# Mutational trials on a two-helix minibinder against a bacterial cupin-2 domain protein

The target is a cupin 2 conserved barrel domain-containing protein from bacteria, and the sequence shown may be one domain of it. The binder is a minibinder of 67 residues.

Target sequence: MYVQKLPPNFSFEKVGIKGKRFPKINNQKSGFSIIETENGHKTRILENKCDFYYYILSGSGKFEIDGLEESCTNGDLVIIPAGKHFQYFGKLKMLLISTPPWYVEQETTLK

Starting binder sequence: SSSVSGLSAEEKAEELRSLLKNFPGAMANYQAYLNDPNLSPEQRREVEQDMREHIEHAQKRYLELTQ

A model of the two together, with the target as the first chain:
């Protein structure tokens, strides 16, 4: 199997987002999830273990990363190195790529 | 780490509800992959390992939220 079908169920829903996580297969070095949100992530995020990449599949919004706010729209790539604080806003559907693979249950929520 | 030390009891309960709400769907997704005839024996072992790691993270978070 080298073509992974989109998972039928949402794997998680929290803080204004929901996601479908593809399983880790073929000893892959990155994890993959489809993220959907109506208004963005309701809290700030700090991920210390993973670099995050968001490819915007549809919609528009903005990311605040280490105090810098930047608009995004479909076709844009957002790059968040491990250890950066960030939050995003707007109606978005995105491919989240994490290096190494990420599980939502490991996330630390910031206030 | 002490990732839950700053959460109120209400915030812990909400996160716990979300964890319990979505975990069955996450496990069903693994089963859909494990039932796919295109999955090789090696790929099956890798999906099963990923499922175990996912369960371990979920169990750890559950304990953090309920202490």
């Amino acid at each position: 199997m080298y073509v992974q079908k989109l998972p039928p169920n949402f794997s998680f829903e929290k803080v204004g987002i929901k996601g479908k996580r593809f399983p880790k297969i073929n000893n892959q070095k990155s994890g993959f999830s489809i993220i959907e949100t109506e208004n963005g992530h309701k809290t700030r995020i700090l991920e210390n273990k993973c670099d995050f990449y968001y490819y915007i599949l549809s919609g528009s919004g903005k990311f605040e990363i280490d105090g810098l706010e930047e608009s995004c729209t479909n076709g844009d790539l957002v790059i968040i190195p491990a250890g950066k604080h960030f939050q995003y806003f707007g109606k978005l559907k995105m491919l989240l790529i994490s290096t190494p693979p990420w599980y939502v249950e490991q996330e630390t929520t910031l206030k | 780490s002490s990732s839950v030390s700053g959460l109120s009891a209400e915030e812990k309960a909400e996160e716990l509800r979300s964890l319990l709400k979505n975990f069955p769907g996450a496990m069903a997704n693994y089963q859909a992959y494990l039932n796919d005839p295109n999955l090789s024996p090696e790929q099956r072992r890798e999906v099963e390992q990923d499922m175990r790691e996912h369960i371990e993270h979920a169990q750890k978070r559950y304990l953090e939220l309920t202490q």

Every structure and every effect on binding described here is computed, taken from a structure prediction model's scoring of the interface; nothing has been measured.

## The site and the starting interface

The target offers a mixed surface. Its N-terminal loop (Met1, Gln4, Lys5, Pro7, Asn9) runs beside a strand containing Ser11, Phe12, Glu13 and Lys14. Next to these lie Arg21 and the loop Pro23, Lys24, Ile25, Asn26, Asn27. Tyr103, Glu105 and Lys111 come from the C-terminal part of the chain.

The binder covers this surface with two helices. On helix 1, Glu11, Glu15 and Lys21 form salt bridges with the target's Lys111, Lys14 and Glu13, while Asn29, Tyr30 and Tyr33 reach the N-terminal loop, Arg21 and Pro23. On helix 2, Gln43, Glu46 and Val47 meet Met1 and the Ile25 loop, and Asp50, Glu53, His54 and His57 gather around Tyr103. The loop between the helices rests against Met1.

Each trial is compared with the best design so far, which at the outset is the starting design.

## Trial 1: N38D

Residue 38 sits in the loop between the helices, and this mutation exchanges its neutral amide for a carboxylate. The variant is about as good a predicted binder as the starting design, which stays the best so far. Asn38 meets the target's Met1 through a backbone-to-backbone hydrogen bond, and Asp38 keeps it. That contact does not depend on the side chain, which probably explains the small effect.

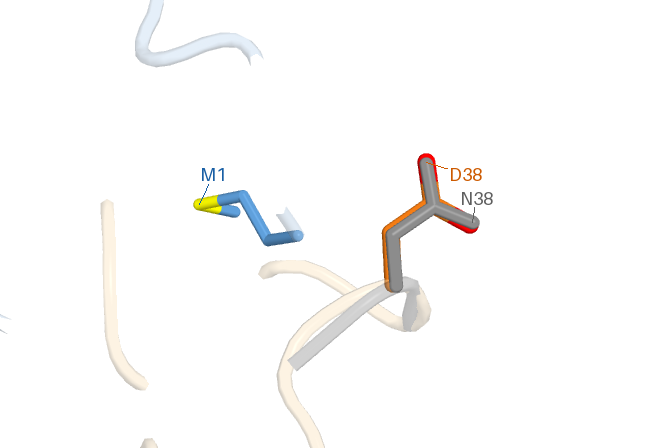
N38D in the binder's loop, with the old side chain in gray, the new one in orange and the target's Met1 in blue. Here and below, any dashes link polar atoms that lie close in one sampled model; the description keeps to bonds found in a majority of the models.

## Trial 2: G6A

Gly6 lies in the N-terminal loop of the binder, without a lasting contact to the target. Its mutation to alanine leaves the predicted binding about level, and the starting design is kept. Ala6 only grazes the target's Lys111. A single methyl group probably adds too little surface to matter here.

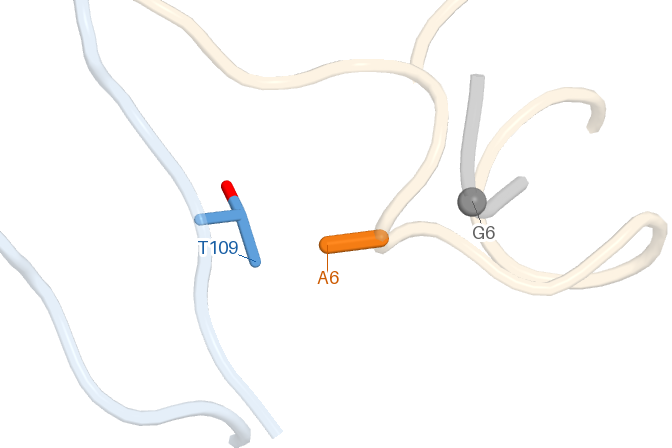
G6A in the binder's N-terminal loop, drawn with the target's Thr109.

## Trial 3: L7Y

The neighbouring Leu7 also has no stable partner on the target. With tyrosine in its place, the design is neither a better nor a poorer predicted binder, and it is not carried forward. Tyr7 does gain a hydrogen bond to the target's Thr109. One polar contact at the edge of the interface seems to be worth little in the prediction.

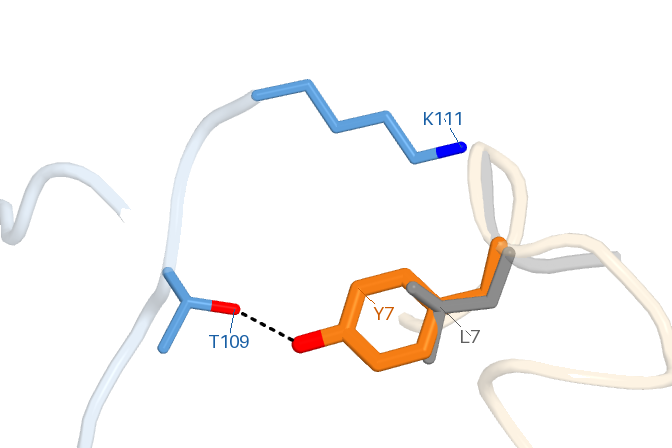
L7Y in the binder's N-terminal loop, drawn with the target's Thr109 and Lys111.

## Trial 4: D50M

Asp50, on helix 2, has a salt bridge with the target's Arg21 and hydrogen bonds to Tyr103 and the backbone of Lys24. Methionine replaces this charge with a flexible, nonpolar chain. The variant is a roughly equal predicted binder, so the starting design remains the best. Met50 loses the polar contacts but lies against Arg21, Pro23, Lys24 and Tyr103. Its nonpolar contact probably compensates for the lost charge pairing.

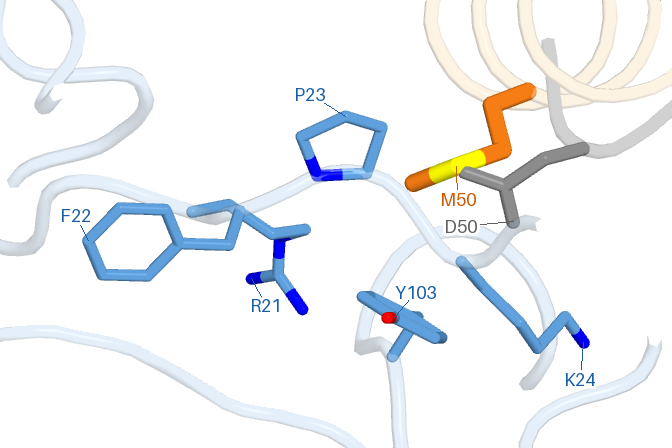
D50M on helix 2, drawn with the target's Arg21, Phe22, Pro23, Lys24 and Tyr103.

## Trial 5: E11K

Glu11, near the start of helix 1, forms a salt bridge with the target's Lys111. The mutation to lysine reverses its charge, yet the variant is about as good a predicted binder, and the starting design is kept. Lys11 has no steady contact with the target, as might be expected when two positive charges would otherwise meet. The salt bridge appears to contribute little to the predicted binding.

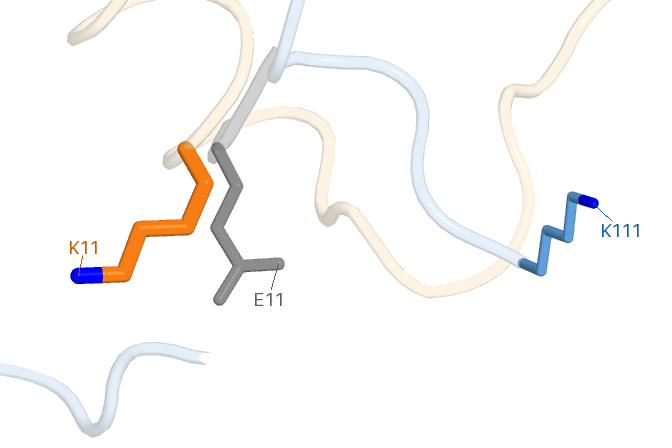
E11K on helix 1, drawn with the target's Lys111.

## Trial 6: L19D

Leu19, on helix 1, rests against the target's Glu105. Aspartate here makes no clear difference to the predicted binding, and the best design so far is unchanged. Asp19 leaves Glu105, which is unsurprising since both are acidic. Elsewhere, the binder's Leu7 picks up Thr109 while Gln43 loses its packing on Ile25. The leucine contact is evidently not critical to the prediction.

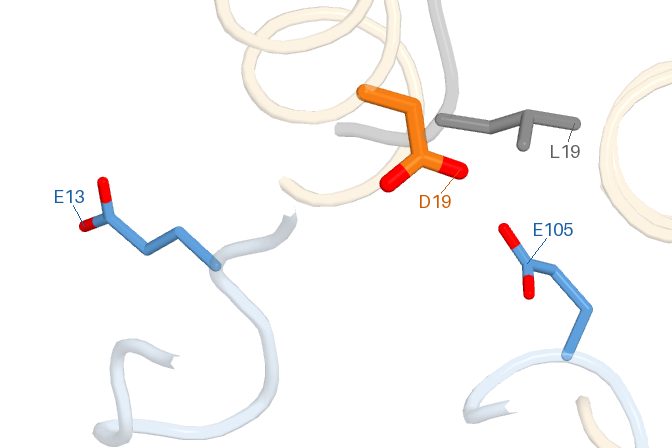
L19D on helix 1, drawn with the target's Glu13 and Glu105.

## Trial 7: A26G

Ala26 sits on helix 1, against the target's Ser11. Trimmed to glycine, the design is a comparable predicted binder and does not displace the best so far. Gly26 has only light contact with Phe10 and Ser11. The backbone of the binder's Gly6 gains a hydrogen bond to Lys111, while Asp50 no longer packs on Pro23. Losing one methyl group is a small change, in keeping with the result.

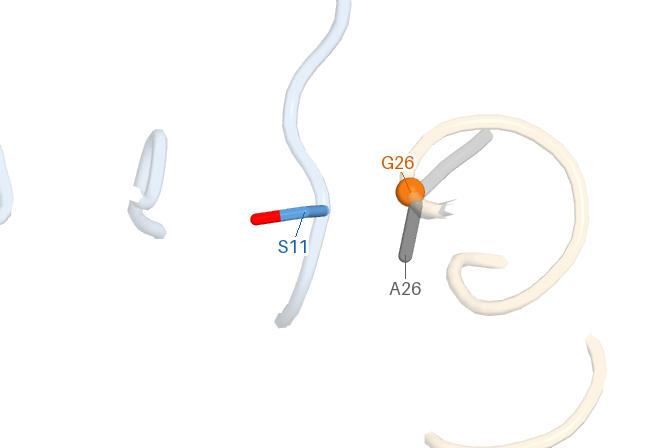
A26G on helix 1, drawn with the target's Ser11.

## Trial 8: S3G

Ser3 belongs to the binder's N-terminal tail and has no settled contact with the target. Its mutation to glycine leaves the variant on a par with the starting design, which is retained. Gly3 brushes past Glu107, Thr108 and Thr109, and the binder's Leu7 now packs on Thr109. These contacts are slight, and so is their apparent value.

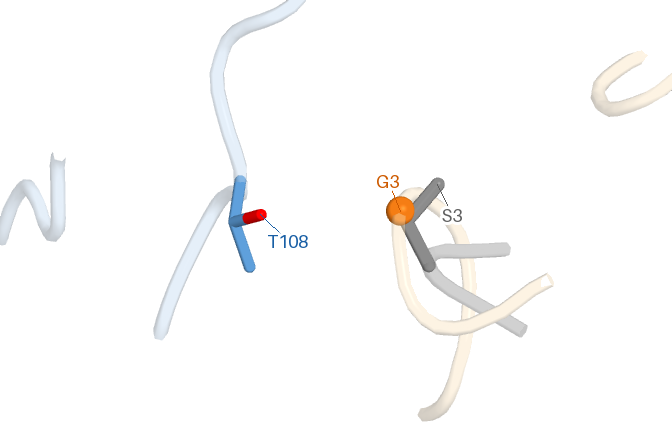
S3G in the binder's N-terminal tail, drawn with the target's Thr108.

## Trial 9: N22T

Asn22, in the middle of helix 1, packs on the target's Phe12 and Glu13 and makes a hydrogen bond to the backbone of Glu13. The mutation to threonine gives a better predicted binder, and the variant becomes the best design so far. Thr22 still packs on both residues but gives up the hydrogen bond. Leu7 gains packing on Thr109, and Gln43 loses Ile25. The contacts alone do not explain the improvement.

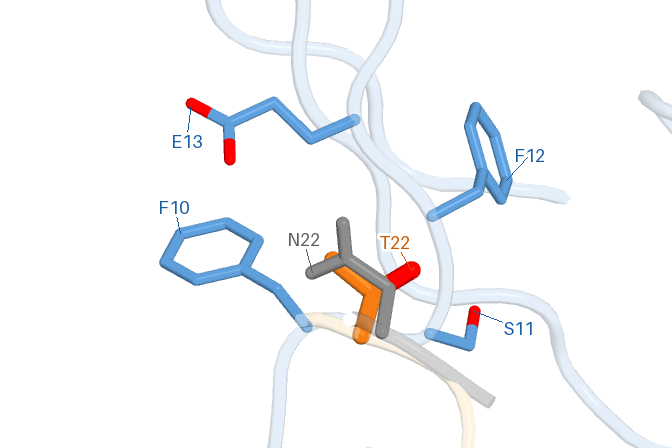
N22T on helix 1, drawn with the target's Phe10, Ser11, Phe12 and Glu13.

## Trial 10: E46Y

Glu46, on helix 2, lies against the target's Ile25 and Asn26, with hydrogen bonds to the backbone of Asn26 and Asn27. Tyrosine in its place makes a far better predicted binder, and the mutation is carried forward. Tyr46 drops those hydrogen bonds and packs on Ile25, Asn26 and Asn27. Nearby, the binder's Tyr33 and Gln43 both gain contact with Ile25. A large aromatic ring probably suits this nonpolar and neutral patch better than a charged carboxylate does.

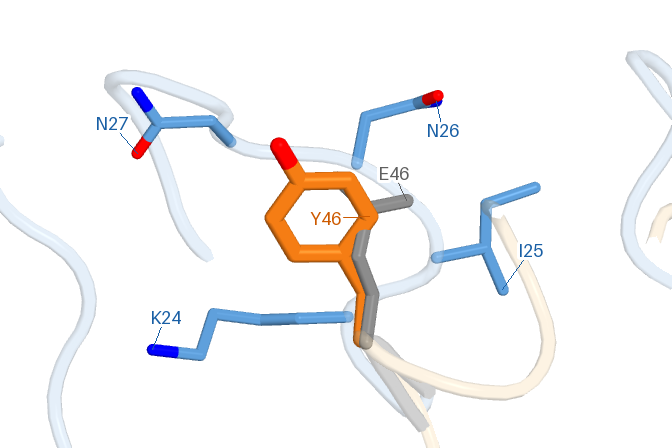
E46Y on helix 2, drawn with the target's Lys24, Ile25, Asn26 and Asn27.

## Trial 11: Y46F

This mutation removes only the hydroxyl group of Tyr46. The phenylalanine variant is about as good a predicted binder as its parent, so Tyr46 stays. Phe46 keeps the same packing on the target's Ile25, Asn26 and Asn27, and Glu11 regains its salt bridge with Lys111. The ring, more than the hydroxyl, therefore seems to carry the value of this position.

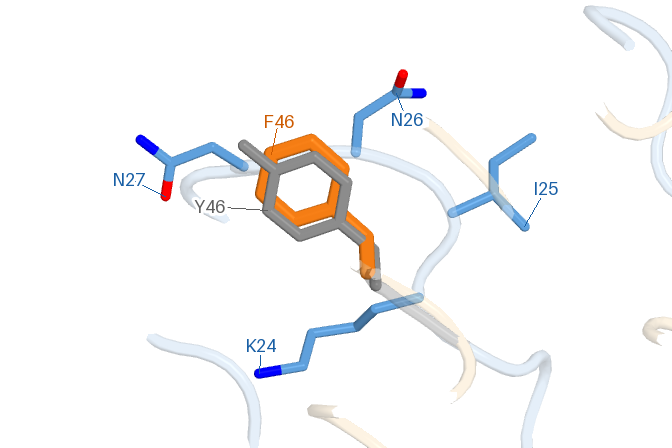
Y46F on helix 2, drawn with the target's Lys24, Ile25, Asn26 and Asn27.

## Trial 12: E14I, R61D and E64K

Three mutations come together here: E14I on helix 1, and R61D and E64K on helix 2. The combination is a similar predicted binder, and the best design so far is kept. Neither residue 14 nor residue 64 has a steady target contact before or after. Arg61 packs on the target's Glu105 with its like charge close to Lys14, whereas Asp61 forms a salt bridge with Lys14. The binder also shifts on the target, and His54 exchanges Tyr103 and Glu105 for Ser11. Gains and losses may cancel, but the trial cannot separate them.

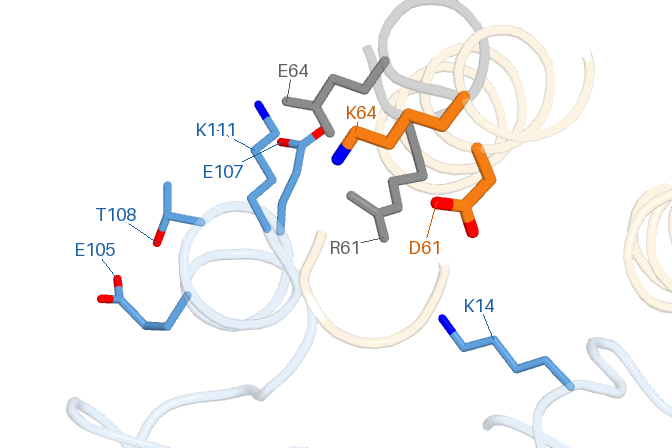
R61D and E64K on helix 2, drawn with the target's Lys14, Glu105, Glu107, Thr108 and Lys111.

## Trial 13: G25Q, V47D and H57T

This set changes Gly25 on helix 1, which lightly touches the target's Asn9 and Phe10, together with Val47 and His57 on helix 2, which pack on Ile25 and Tyr103. The triple variant is a far poorer predicted binder and is set aside. The model no longer places it reliably on the target, so its new contacts cannot be read. Putting a charge where Val47 meets Ile25 is a plausible contributor, but the three mutations are not tested apart.

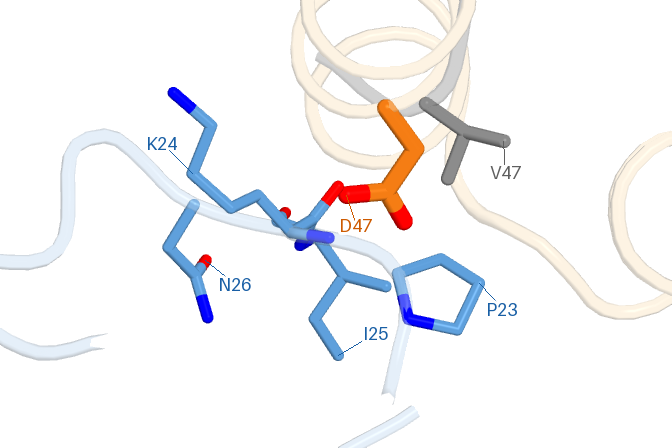
V47D on helix 2, with the variant laid onto the earlier design's pose, drawn with the target's Pro23, Lys24, Ile25 and Asn26.

## Trial 14: S1N, S18G and N38D

Here S1N in the N-terminal tail and S18G on helix 1 join N38D in the loop. Together they give a better predicted binder, which becomes the best design so far. Asn1 has no steady contact, like Ser1 before it. Gly18 merely skims the target's Glu13, on which Ser18 packs. Asp38 keeps the backbone hydrogen bond to Met1 but not the packing. Salt bridges appear from Glu11 to Lys111 and from Glu14 to Lys42, and these may help. The credit cannot be divided among the three, although N38D alone made no clear difference in the starting design.

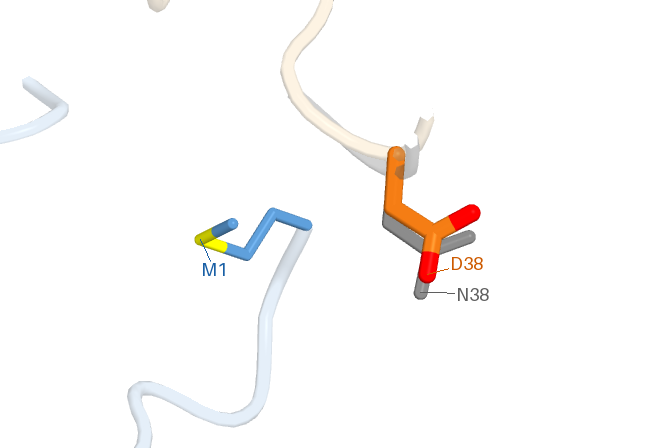
N38D in the binder's loop, drawn with the target's Met1.

## Trial 15: N29T

Asn29, on helix 1, packs on the target's Pro7 and Asn9 and forms hydrogen bonds to Asn9, including its backbone. The threonine variant is an equivalent predicted binder, and Asn29 is retained. Thr29 loses the hydrogen bonds and packs on Pro7 and Pro23 instead. The binder's Tyr33 and Leu39 also lose contacts, with Lys5 and Met1. Packing against two prolines may offset the lost polar contacts.

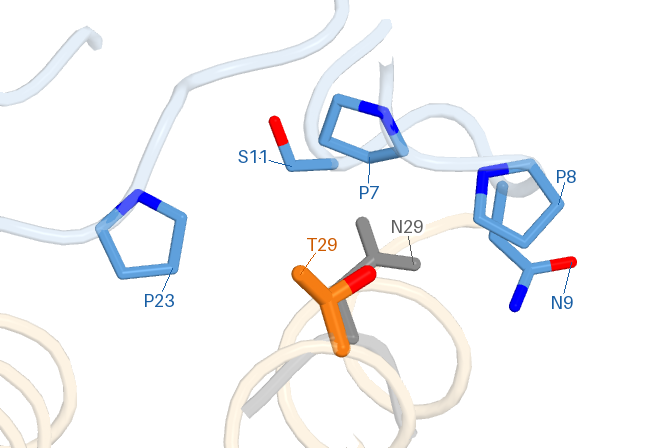
N29T on helix 1, drawn with the target's Pro7, Pro8, Asn9, Ser11 and Pro23.

## Trial 16: A26G

The glycine mutation at position 26 is now made in the improved background. Once more the variant is about level as a predicted binder, and Ala26 stays. Its packing on the target's Ser11 fades to a light touch on Phe10 and Ser11, much as in the starting design. The alanine methyl seems dispensable in both settings.

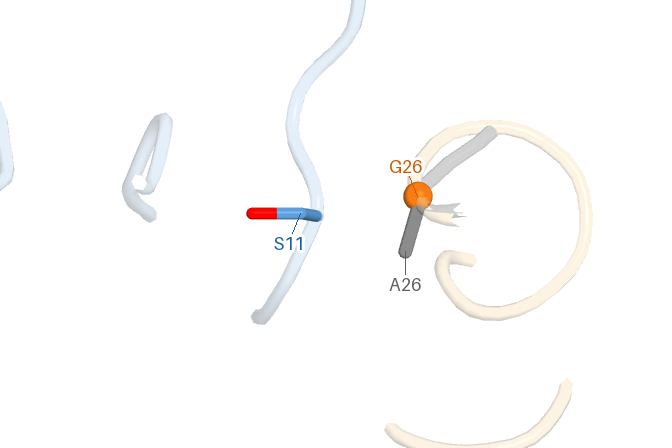
A26G on helix 1, drawn with the target's Ser11.

## Trial 17: G18A, D38I and D50Q

These mutations fall on helix 1, the loop and helix 2. The combined variant is a poorer predicted binder and is not adopted. Ala18 packs on the target's Glu13, and Ile38 adds packing on Met1 to the backbone hydrogen bond. Gln50 keeps a hydrogen bond to the backbone of Lys24 but loses Asp50's salt bridges with Arg21 and Lys24 and its hydrogen bond to Tyr103. Losing that negative charge between two basic residues may contribute, though the trial does not isolate it.

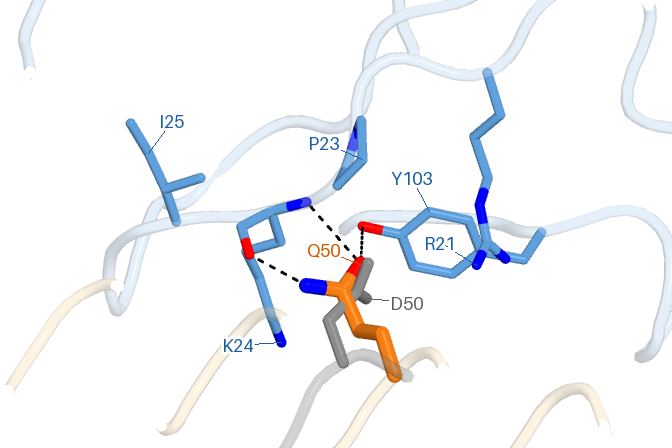
D50Q on helix 2, drawn with the target's Arg21, Pro23, Lys24, Ile25 and Tyr103.

## Trial 18: Y46E

This mutation returns glutamate to position 46 on helix 2. The variant is a poorer predicted binder, and Tyr46 is kept. Glu46 recovers its hydrogen bonds to the backbone of the target's Asn26 and Asn27 but no longer packs on Asn27. Tyr33 and Gln43 both lose Ile25. As before, the charged side chain seems to suit this patch less well than an aromatic ring.

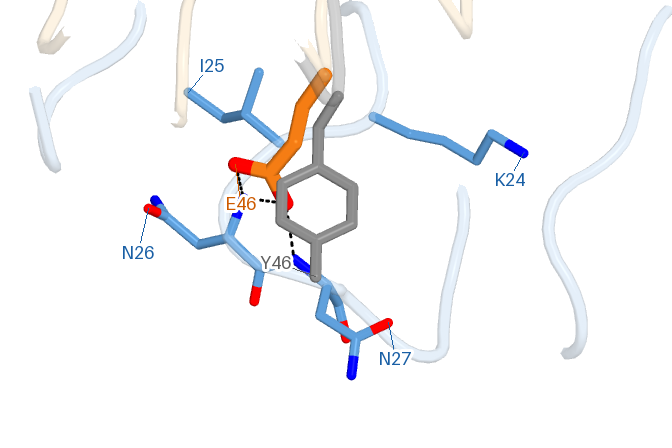
Y46E on helix 2, drawn with the target's Lys24, Ile25, Asn26 and Asn27.

## The best design

The overall best is the design from trial 14, which carries S1N, S18G, N22T, N38D and E46Y. It is a far better predicted binder than the starting design.

Final binder sequence: NSSVSGLSAEEKAEELRGLLKTFPGAMANYQAYLNDPDLSPEQRRYVEQDMREHIEHAQKRYLELTQ

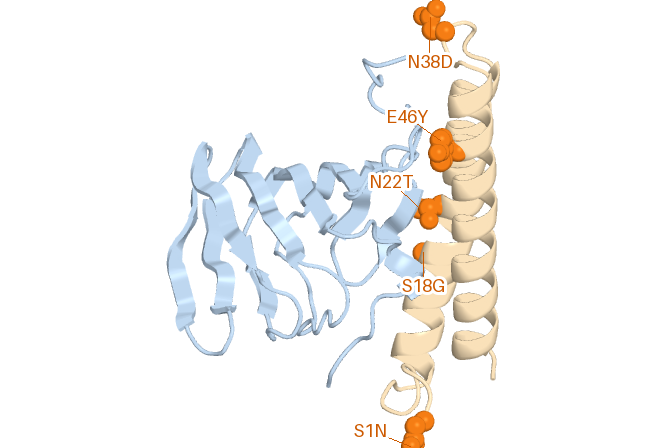
The whole final complex, with the target in pale blue, the binder in pale orange and the side chains that differ from the start as orange spheres.

## What this target wants from a binder

The predictions favor, above all, an aromatic side chain at position 46, against the target's Ile25, Asn26 and Asn27. Tyrosine and phenylalanine serve about equally, and glutamate is the choice to avoid. At position 22, beside Phe12 and Glu13, they favor threonine over asparagine, for reasons the contacts leave open.

Position 50 faces Arg21, Lys24 and Tyr103. Aspartate fits the basic pair, but methionine does as well in the starting design, and glutamine is tested only within a poorer combination. A negative charge is therefore a reasonable choice, not a proven need. Valine at 47 and histidine at 57 are best left in place, since the set that changes both, along with Gly25, loses its reliable placement; which change is to blame remains unknown.

Other positions look tolerant. Glycine at 26, threonine at 29, lysine at 11 and aspartate at 19 each leave the prediction about level, even where a visible contact disappears. At position 38 the backbone contact with Met1 survives every side chain tried. Glycine at 18 and asparagine at 1 belong to a favorable combination, but their separate worth is untested. The broader lesson is that counting hydrogen bonds and salt bridges is a poor guide here: the largest predicted gain gives up two hydrogen bonds for a ring that matches its surroundings.